# Editing a minibinder against a URO-D domain protein

The starting design is a 66-residue minibinder set against a uroporphyrinogen decarboxylase (URO-D) domain-containing protein from the Terrabacteria group.

Starting design: SREEWERELRPIAAEQRRRIAAADAADAGDPSAPVNRATLTLTPGGLKYEVLLSPELNELVRRMLQ

Target: MGNITYFGDDLGMQKGIAIGQERWRKYLKPCYKKLYGMIKAKKQDALIYMHTDGCIWEIMPDLVECGVNMINPQYRANGLDNLVRVCKGKIPINLDLDRQLFPFATRSEIFDHVGECVKAMYLPQGGLGLNAELNYEVPLENIVAVLDALEKYRHYKS

Backbone model:
């Protein structure tokens, strides 16, 4: 992608920012701001897409301030309520659905999970993508259920 | 077995790609159709399925995918 720079990093842990918000803002935020600023100064229409594992909702506004255009957060690590509060109507996300649910859930629970995320985060003006990563531990019938649920909610309008 | 799982995954992925292509074809040239994109990617570990639910940010994401 000519205009897109992808960043992956290990900023988060299960409960929060690995080094803590205060230290991240003091020591790392200026570095990210300088790096992203240099990228955009060189290419003014550059778009920055960022994925990081772990619990990072507390610094998502800081990442946008640094120049990030879209974030790829994990549902389970961040919590849906936190993502609604921080991102809905404010920060575009491509939401990683709950991969730990998929191996063990019923079809109904899979549909409920996808529906919950869409109903909580969807706005007609946008800002929401959903993705599901499905590996060997997921039974084939559950893979089909995830695909069916995402196709159902792809046409969500209300 | 993993080999059986991978073998049986392929027709599921192929069918889903056909559904995506049919939906895209149905929406082609219709300005009232939603600009919701779906992408299925086969990975070494399985598959990834992504759905964009956002007409206004579709331009941003479209640029990201180019």
């Amino acid at each position: 992608m000519g205009n897109i720079t992808y960043f992956g990093d290990d900023l988060g842990m299960q409960k929060g920012i690995a080094i803590g918000q205060e230290r991240w803002r003091k020591y790392l935020k200026p570095c990210y701001k300088k790096l992203y600023g240099m990228i955009k100064a060189k290419k003014q229409d550059a778009l920055i897409y960022m994925h990081t594992d772990g619990c990072i909702w507390e610094i998502m506004p800081d990442l946008v301030e640094c120049g990030v255009n879209m974030i790829n957060p994990q549902y389970r690590a961040n919590g849906l309520d936190n993502l609604v509060r921080v991102c809905k109507g404010k920060i575009p996300i491509n939401l990683d659905l709950d991969r730990q649910l998929f191996p063990f859930a019923t079809r109904s629970e899979i549909f409920d999970h996808v529906g919950e995320c869409v109903k909580a985060m969807y706005l007609p003006q946008g800002g929401l993508g959903l993705n599901a990563e499905l590996n060997y531990e997921v039974p084939l019938e559950n893979i089909v259920a995830v695909l069916d649920a995402l196709e159902k909610y792809r046409h969500y309008k209300s | 077995s993993r080999e059986e799982w991978e073998r049986e995954l392929r027709p599921i992925a192929a069918e889903q790609r056909r559904r995506i292509a049919a939906a895209d074809a149905a929406d082609a040239g219709d300005p009232s159709a939603p600009v919701n994109r779906a992408t299925l990617t086969l990975t070494p570990g399985g598959l990834k399925y992504e759905v964009l639910l956002s007409p206004e940010l579709n331009e941003l994401v479209r640029r990201m995918l180019q």

The binder's second strand pairs with the backbone of target L128, L130, A132 and L134. Its first helix lies along target L140 to E151, its first strand reaches target R154, and its second helix covers target I4, L47, Y49, M70 and P92.

All structures and effects on binding here are computed, taken from a structure prediction model's assessment of the interface rather than from measurement. Each variant is made from the working design, the best so far, and only improvements carry forward.

## 1. Q16Y

Binder Q16, in the first helix, rests on target L147 and hydrogen-bonds to target E151. Does Q16Y make a better binder?

Result: Yes, it is predicted to, and it joins the working design. Y16 still meets target L147 but bonds to target D148, while binder R19 gains a salt bridge to target E151. The ring may cover the leucine better, though several neighbouring contacts also shift.

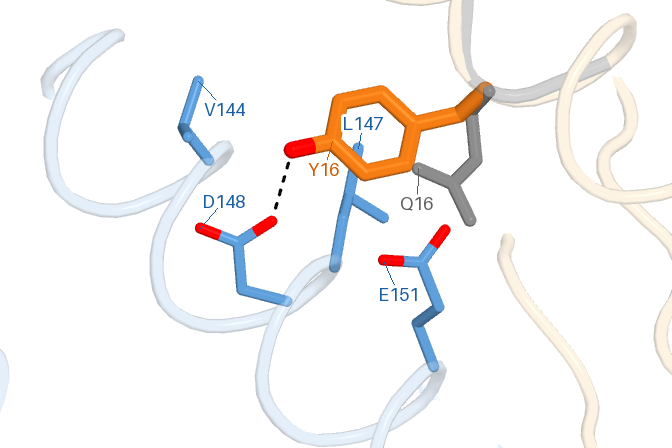
Q16Y beside target L147, D148 and E151, with the old side chain gray, the new one orange and target residues blue. Each close-up shows one of several predicted models, with close polar atoms joined by dashes; a bond that most other predictions lack is treated as absent in the text.

## 2. L57M

Binder L57, in the second helix, touches target M70, G127 and L128. Does L57M favour or disfavour binding?

Result: It does neither in the prediction. Methionine lies against target M70 and P92, apparently an even trade of nonpolar contacts.

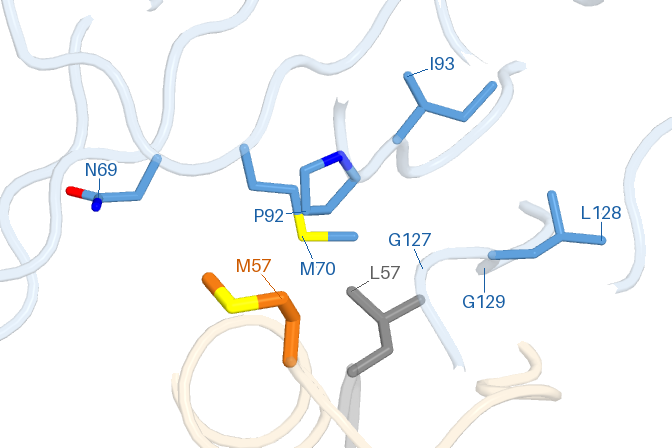
L57M among target M70, P92, G127 and L128.

## 3. G45N+E50F+S54L

Binder loop residue G45 grazes target L134 to Y136. Strand residue E50 hydrogen-bonds to target N94, and loop residue S54 to the backbone of target G127. Does G45N+E50F+S54L help or harm binding?

Result: It harms predicted binding greatly. F50 and L54 stay in contact but lose those hydrogen bonds, and N45 remains peripheral. The lost bonds may matter, but no single edit can be blamed.

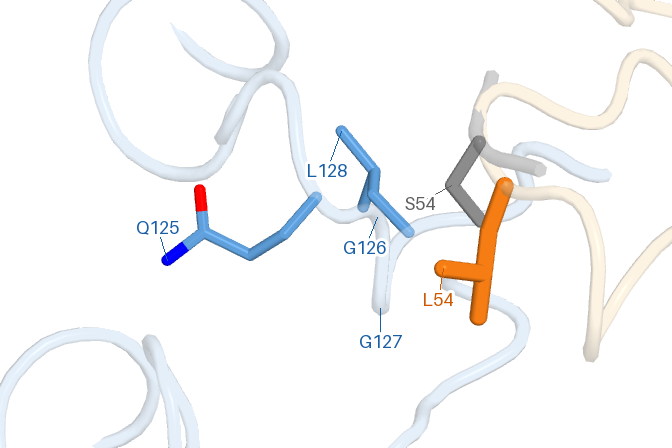
S54L near target G126 and G127.

## 4. S1G

The binder's terminal S1 only brushes target Y136. Is the S1G variant tighter or looser than the working design?

Result: Neither; predicted affinity is about the same. Glycine is equally marginal, so there was probably little to lose.

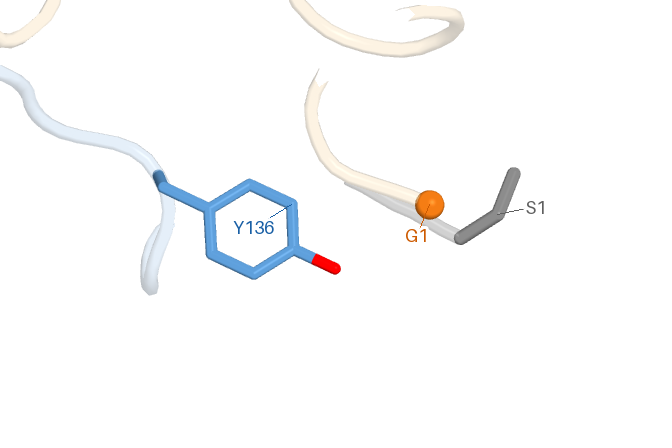
S1G beside target Y136.

## 5. L9V+A38V+L47E

Binder L9, in the first helix, contacts target L140 and I143. On the binder's strands, A38 skims target R154, and L47 pairs with and leans on target L134. Does L9V+A38V+L47E improve the binder?

Result: No, it is predicted to be far worse. The model cannot place the binder reliably, so new contacts are unknown. Putting a charge against target L134 is one plausible cause, untested alone.

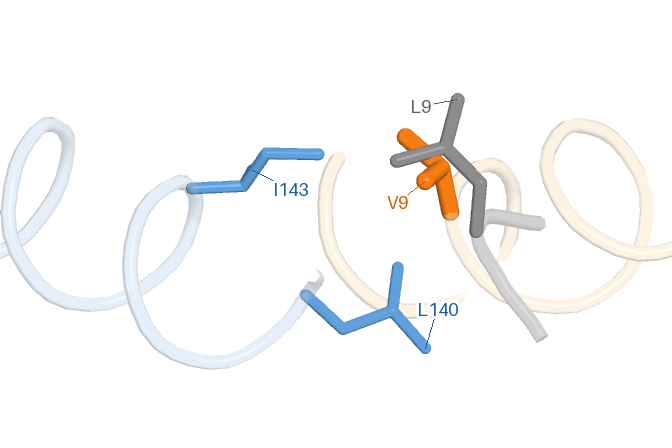
L9V with target L140 and I143.

## 6. R2Q

Binder R2 begins the first helix against target Y136. Is R2Q favourable or unfavourable for binding?

Result: Neither, as modelled. Glutamine also lies on target Y136, suggesting that this contact needs no positive charge.

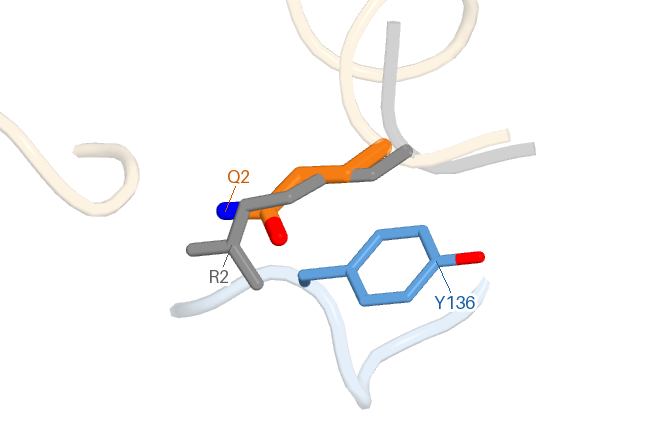
R2Q beside target Y136.

## 7. R19S

Binder R19, in the first helix, forms salt bridges with target D148 and E151. Does R19S help or harm?

Result: It harms computed binding severely. Serine makes no lasting target contact, probably because it lacks both the reach and the charge to engage this acidic pair.

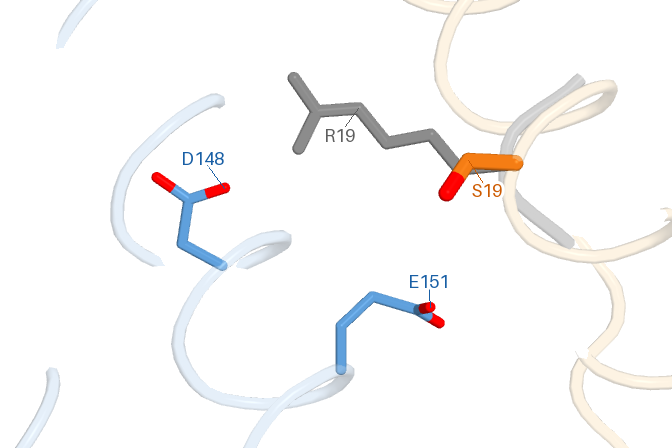
R19S opposite target D148 and E151.

## 8. L60E

Binder L60, in the second helix, sits against target L47 and M70. Does L60E tighten or loosen binding?

Result: Neither; expected affinity roughly matches the working design. Glutamate still touches target L47, and the site may be exposed enough to keep its charge in water.

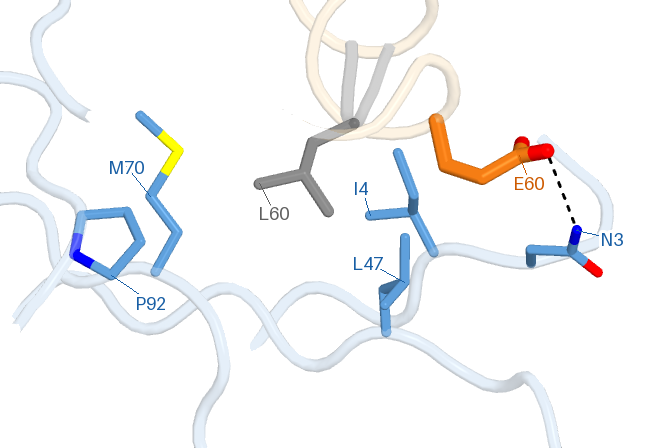
L60E near target L47 and M70.

## 9. Y16V+L60F+R63N

Binder Y16 contacts target L147 and D148. In the second helix, L60 touches target L47 and M70, and R63 touches target I4 and L47. Does Y16V+L60F+R63N make a better binder?

Result: No, a far worse one by prediction. V16 loses the hydrogen bond to target D148, F60 meets target L47 and N69, and N63 nearly loses contact. Removing the helpful tyrosine probably contributes, though the effects are not separated.

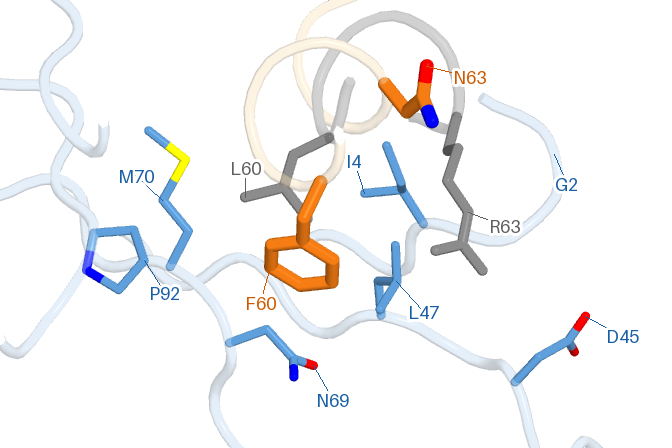
L60F+R63N near target I4, L47, N69 and M70.

## 10. L60Y

The working design retains L60 against target L47 and M70. Does L60Y favour or disfavour binding?

Result: It is predicted to do neither. Tyrosine merely grazes target N69, which suggests that the leucine's packing contributes little.

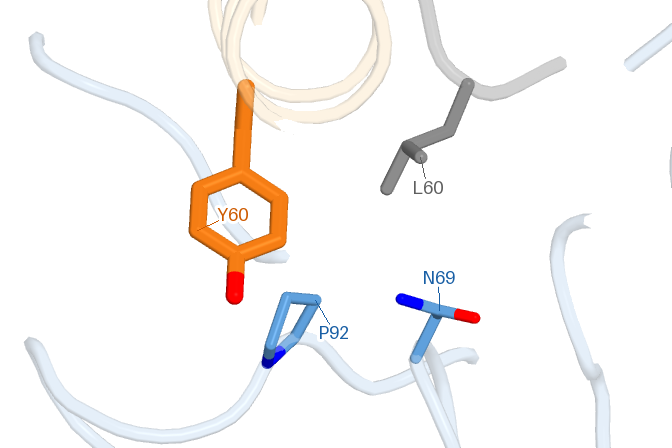
L60Y near target N69 and P92, with the old binder laid onto the new pose.

## 11. E8H+D27E+E56L

In the binder's first helix, E8 touches target L140, while D27 bonds to target R154 and H155. In its second, E56 skims target Q125. Is E8H+D27E+E56L helpful or harmful?

Result: Neither, really, in the model. H8 stays on target L140, E27 keeps the salt bridge to target R154 but not the histidine bond, and L56 brushes target P92. The main interactions seem preserved.

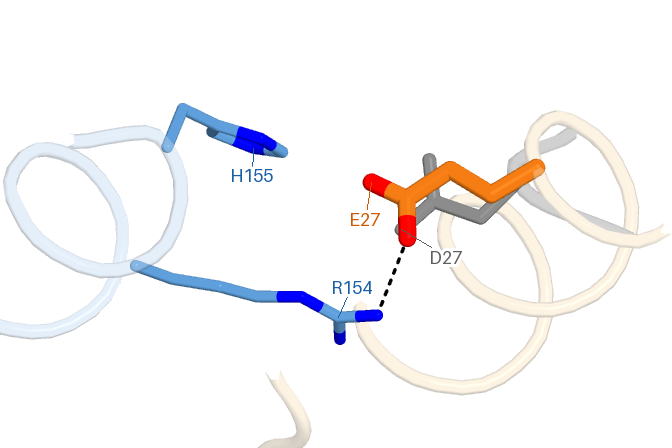
D27E beside target R154 and H155.

## 12. L60V

L60V shortens the binder side chain facing target L47 and M70. Is this variant tighter or looser than the working design?

Result: Neither; computed affinity is similar. Valine contacts target L47 and N69. With glutamate and tyrosine also tolerated, this position appears permissive.

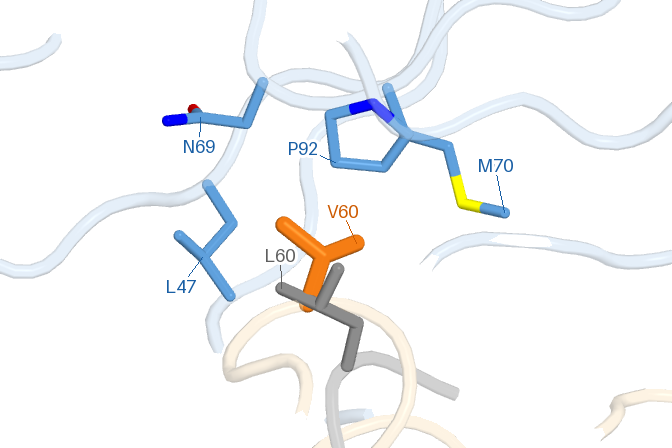
L60V near target L47, N69 and M70.

## 13. T43L

Binder T43, in a loop, hardly reaches target N135. Does T43L improve the binder?

Result: No, it is predicted to be no different. Leucine settles against target E133, but binder K48 leaves target N131, perhaps offsetting any gain.

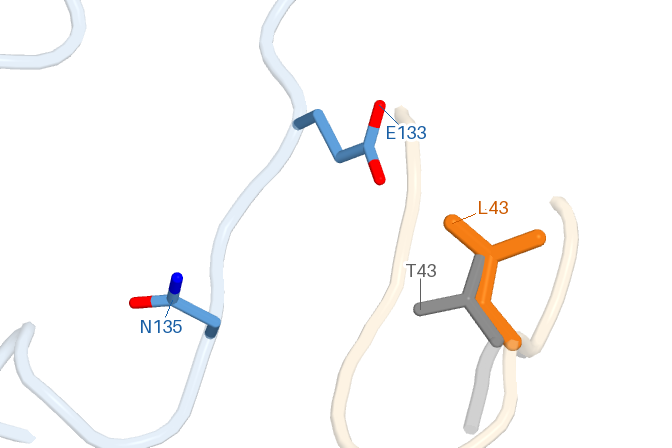
T43L beside target E133 and N135.

## 14. L47A

Binder L47, in the second strand, meets target L134 through both backbone and side chain. Does L47A favour or disfavour binding?

Result: It disfavours predicted binding. Alanine keeps the backbone hydrogen bond but loses the packing, so hydrophobic bulk here probably adds to what strand pairing provides.

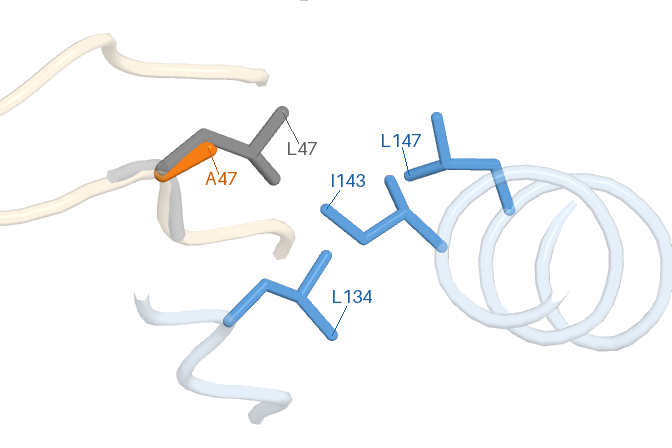
L47A facing target L134, I143 and L147.

## 15. Y49A+L52F+L57M

In the binder's second strand, Y49 pairs with target A132 and touches target L147 and L150, while L52 grazes target L128 and G129. Binder L57 meets target M70, G127 and L128. Does Y49A+L52F+L57M help or harm?

Result: It helps, by prediction, and all three edits enter the working design. A49 keeps only the backbone pairing, and binder L47 now reaches target L147. F52 covers target G129, whose lack of a side chain may leave room for a ring. M57 adds target P92 and I93. Since L57M alone was neutral, the gain probably involves the other edits.

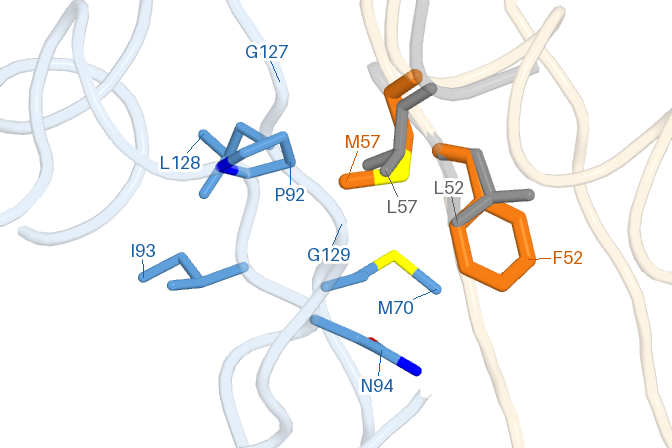
L52F+L57M among target M70, P92, I93 and G129.

## 16. D24Y

Binder D24, in the first helix, forms a salt bridge with target R154. Is the D24Y variant a tighter or a looser binder?

Result: Looser, as computed. Tyrosine lies against target R154, but that contact apparently cannot replace the charge pairing.

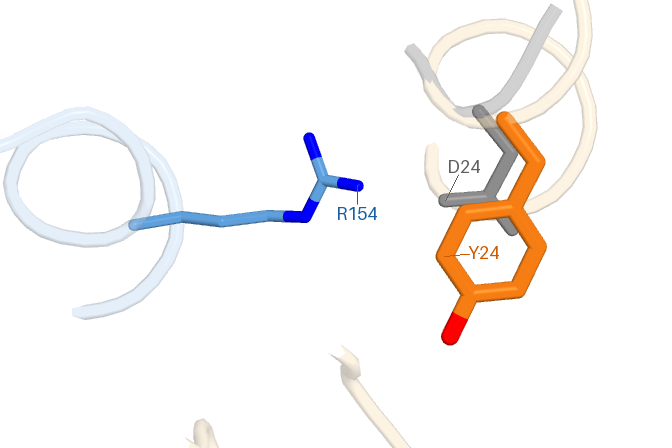
D24Y beside target R154.

## 17. S54G

Binder S54, in the loop before the second helix, now touches target Q125 and hydrogen-bonds to the backbone of target G126. Does S54G make a better binder?

Result: Yes, in the prediction, and the edit is kept. Glycine itself makes scant contact, but binder E56 gains a backbone hydrogen bond with target Q125. Glycine's freer backbone may let the helix settle against this target loop.

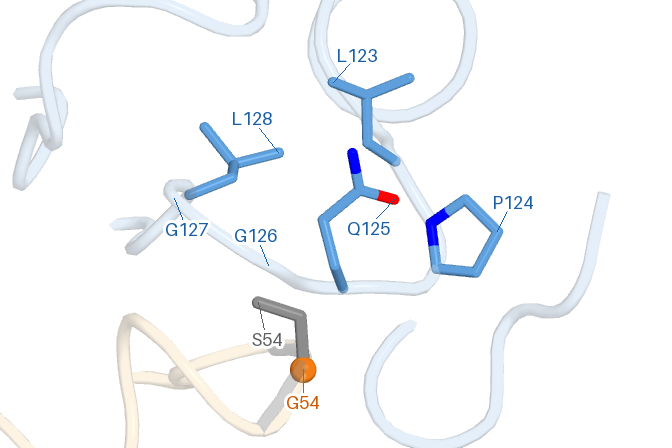
S54G along target P124, Q125 and G126.

## 18. A49Y

Binder A49 holds only its strand pairing with target A132. Does restoring tyrosine with A49Y favour or disfavour binding?

Result: It does neither in the model, so alanine stays. Tyrosine regains target L147 and L150 while binder L47 loses target L147, suggesting that the two side chains compensate for each other. The gain in variant 15 may therefore involve L52F, though that edit was never tried alone.

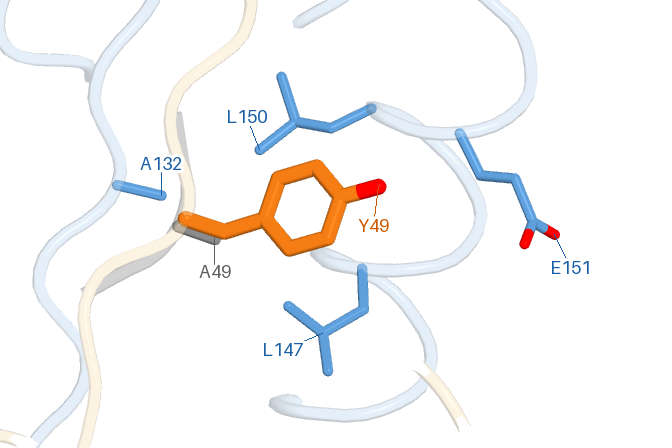
A49Y near target A132, L147 and L150.

## What this target wants

The best design carries Q16Y+Y49A+L52F+S54G+L57M. It is predicted to bind far better than the start, with a confidently modelled interface.

Final design: SREEWERELRPIAAEYRRRIAAADAADAGDPSAPVNRATLTLTPGGLKAEVFLGPEMNELVRRMLQ

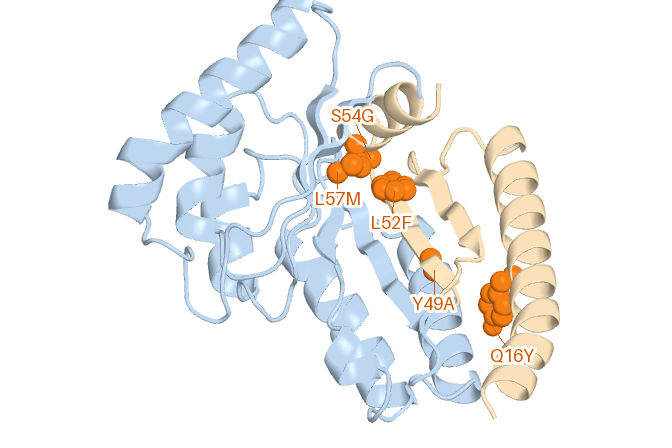
The final complex, with the target pale blue, the binder pale orange and side chains that differ from the start as orange spheres.

The predictions favour a binder strand whose positions 47, 49, 51 and 53 pair with the target's backbone. Leucine is preferred to alanine at 47, whereas 49 accepts alanine or tyrosine. Binder F52 and M57 belong to a favourable combination, and glycine suits the turn at 54.

Along the first helix, they favour Y16 against target L147 and D148, a positive R19 facing target D148 and E151, and a negative D24 facing target R154. Binder W5, L9, I12 and M64 cover hydrophobic patches, though none was edited alone. Binder positions 1, 2, 8, 27, 43, 56 and 60 tolerate the changes tried.

The predictions argue against removing the charges at binder 19 or 24, or trimming the leucine at 47. They also disfavour G45N+E50F+S54L, L9V+A38V+L47E and Y16V+L60F+R63N as combinations, without showing which edit in each costs most.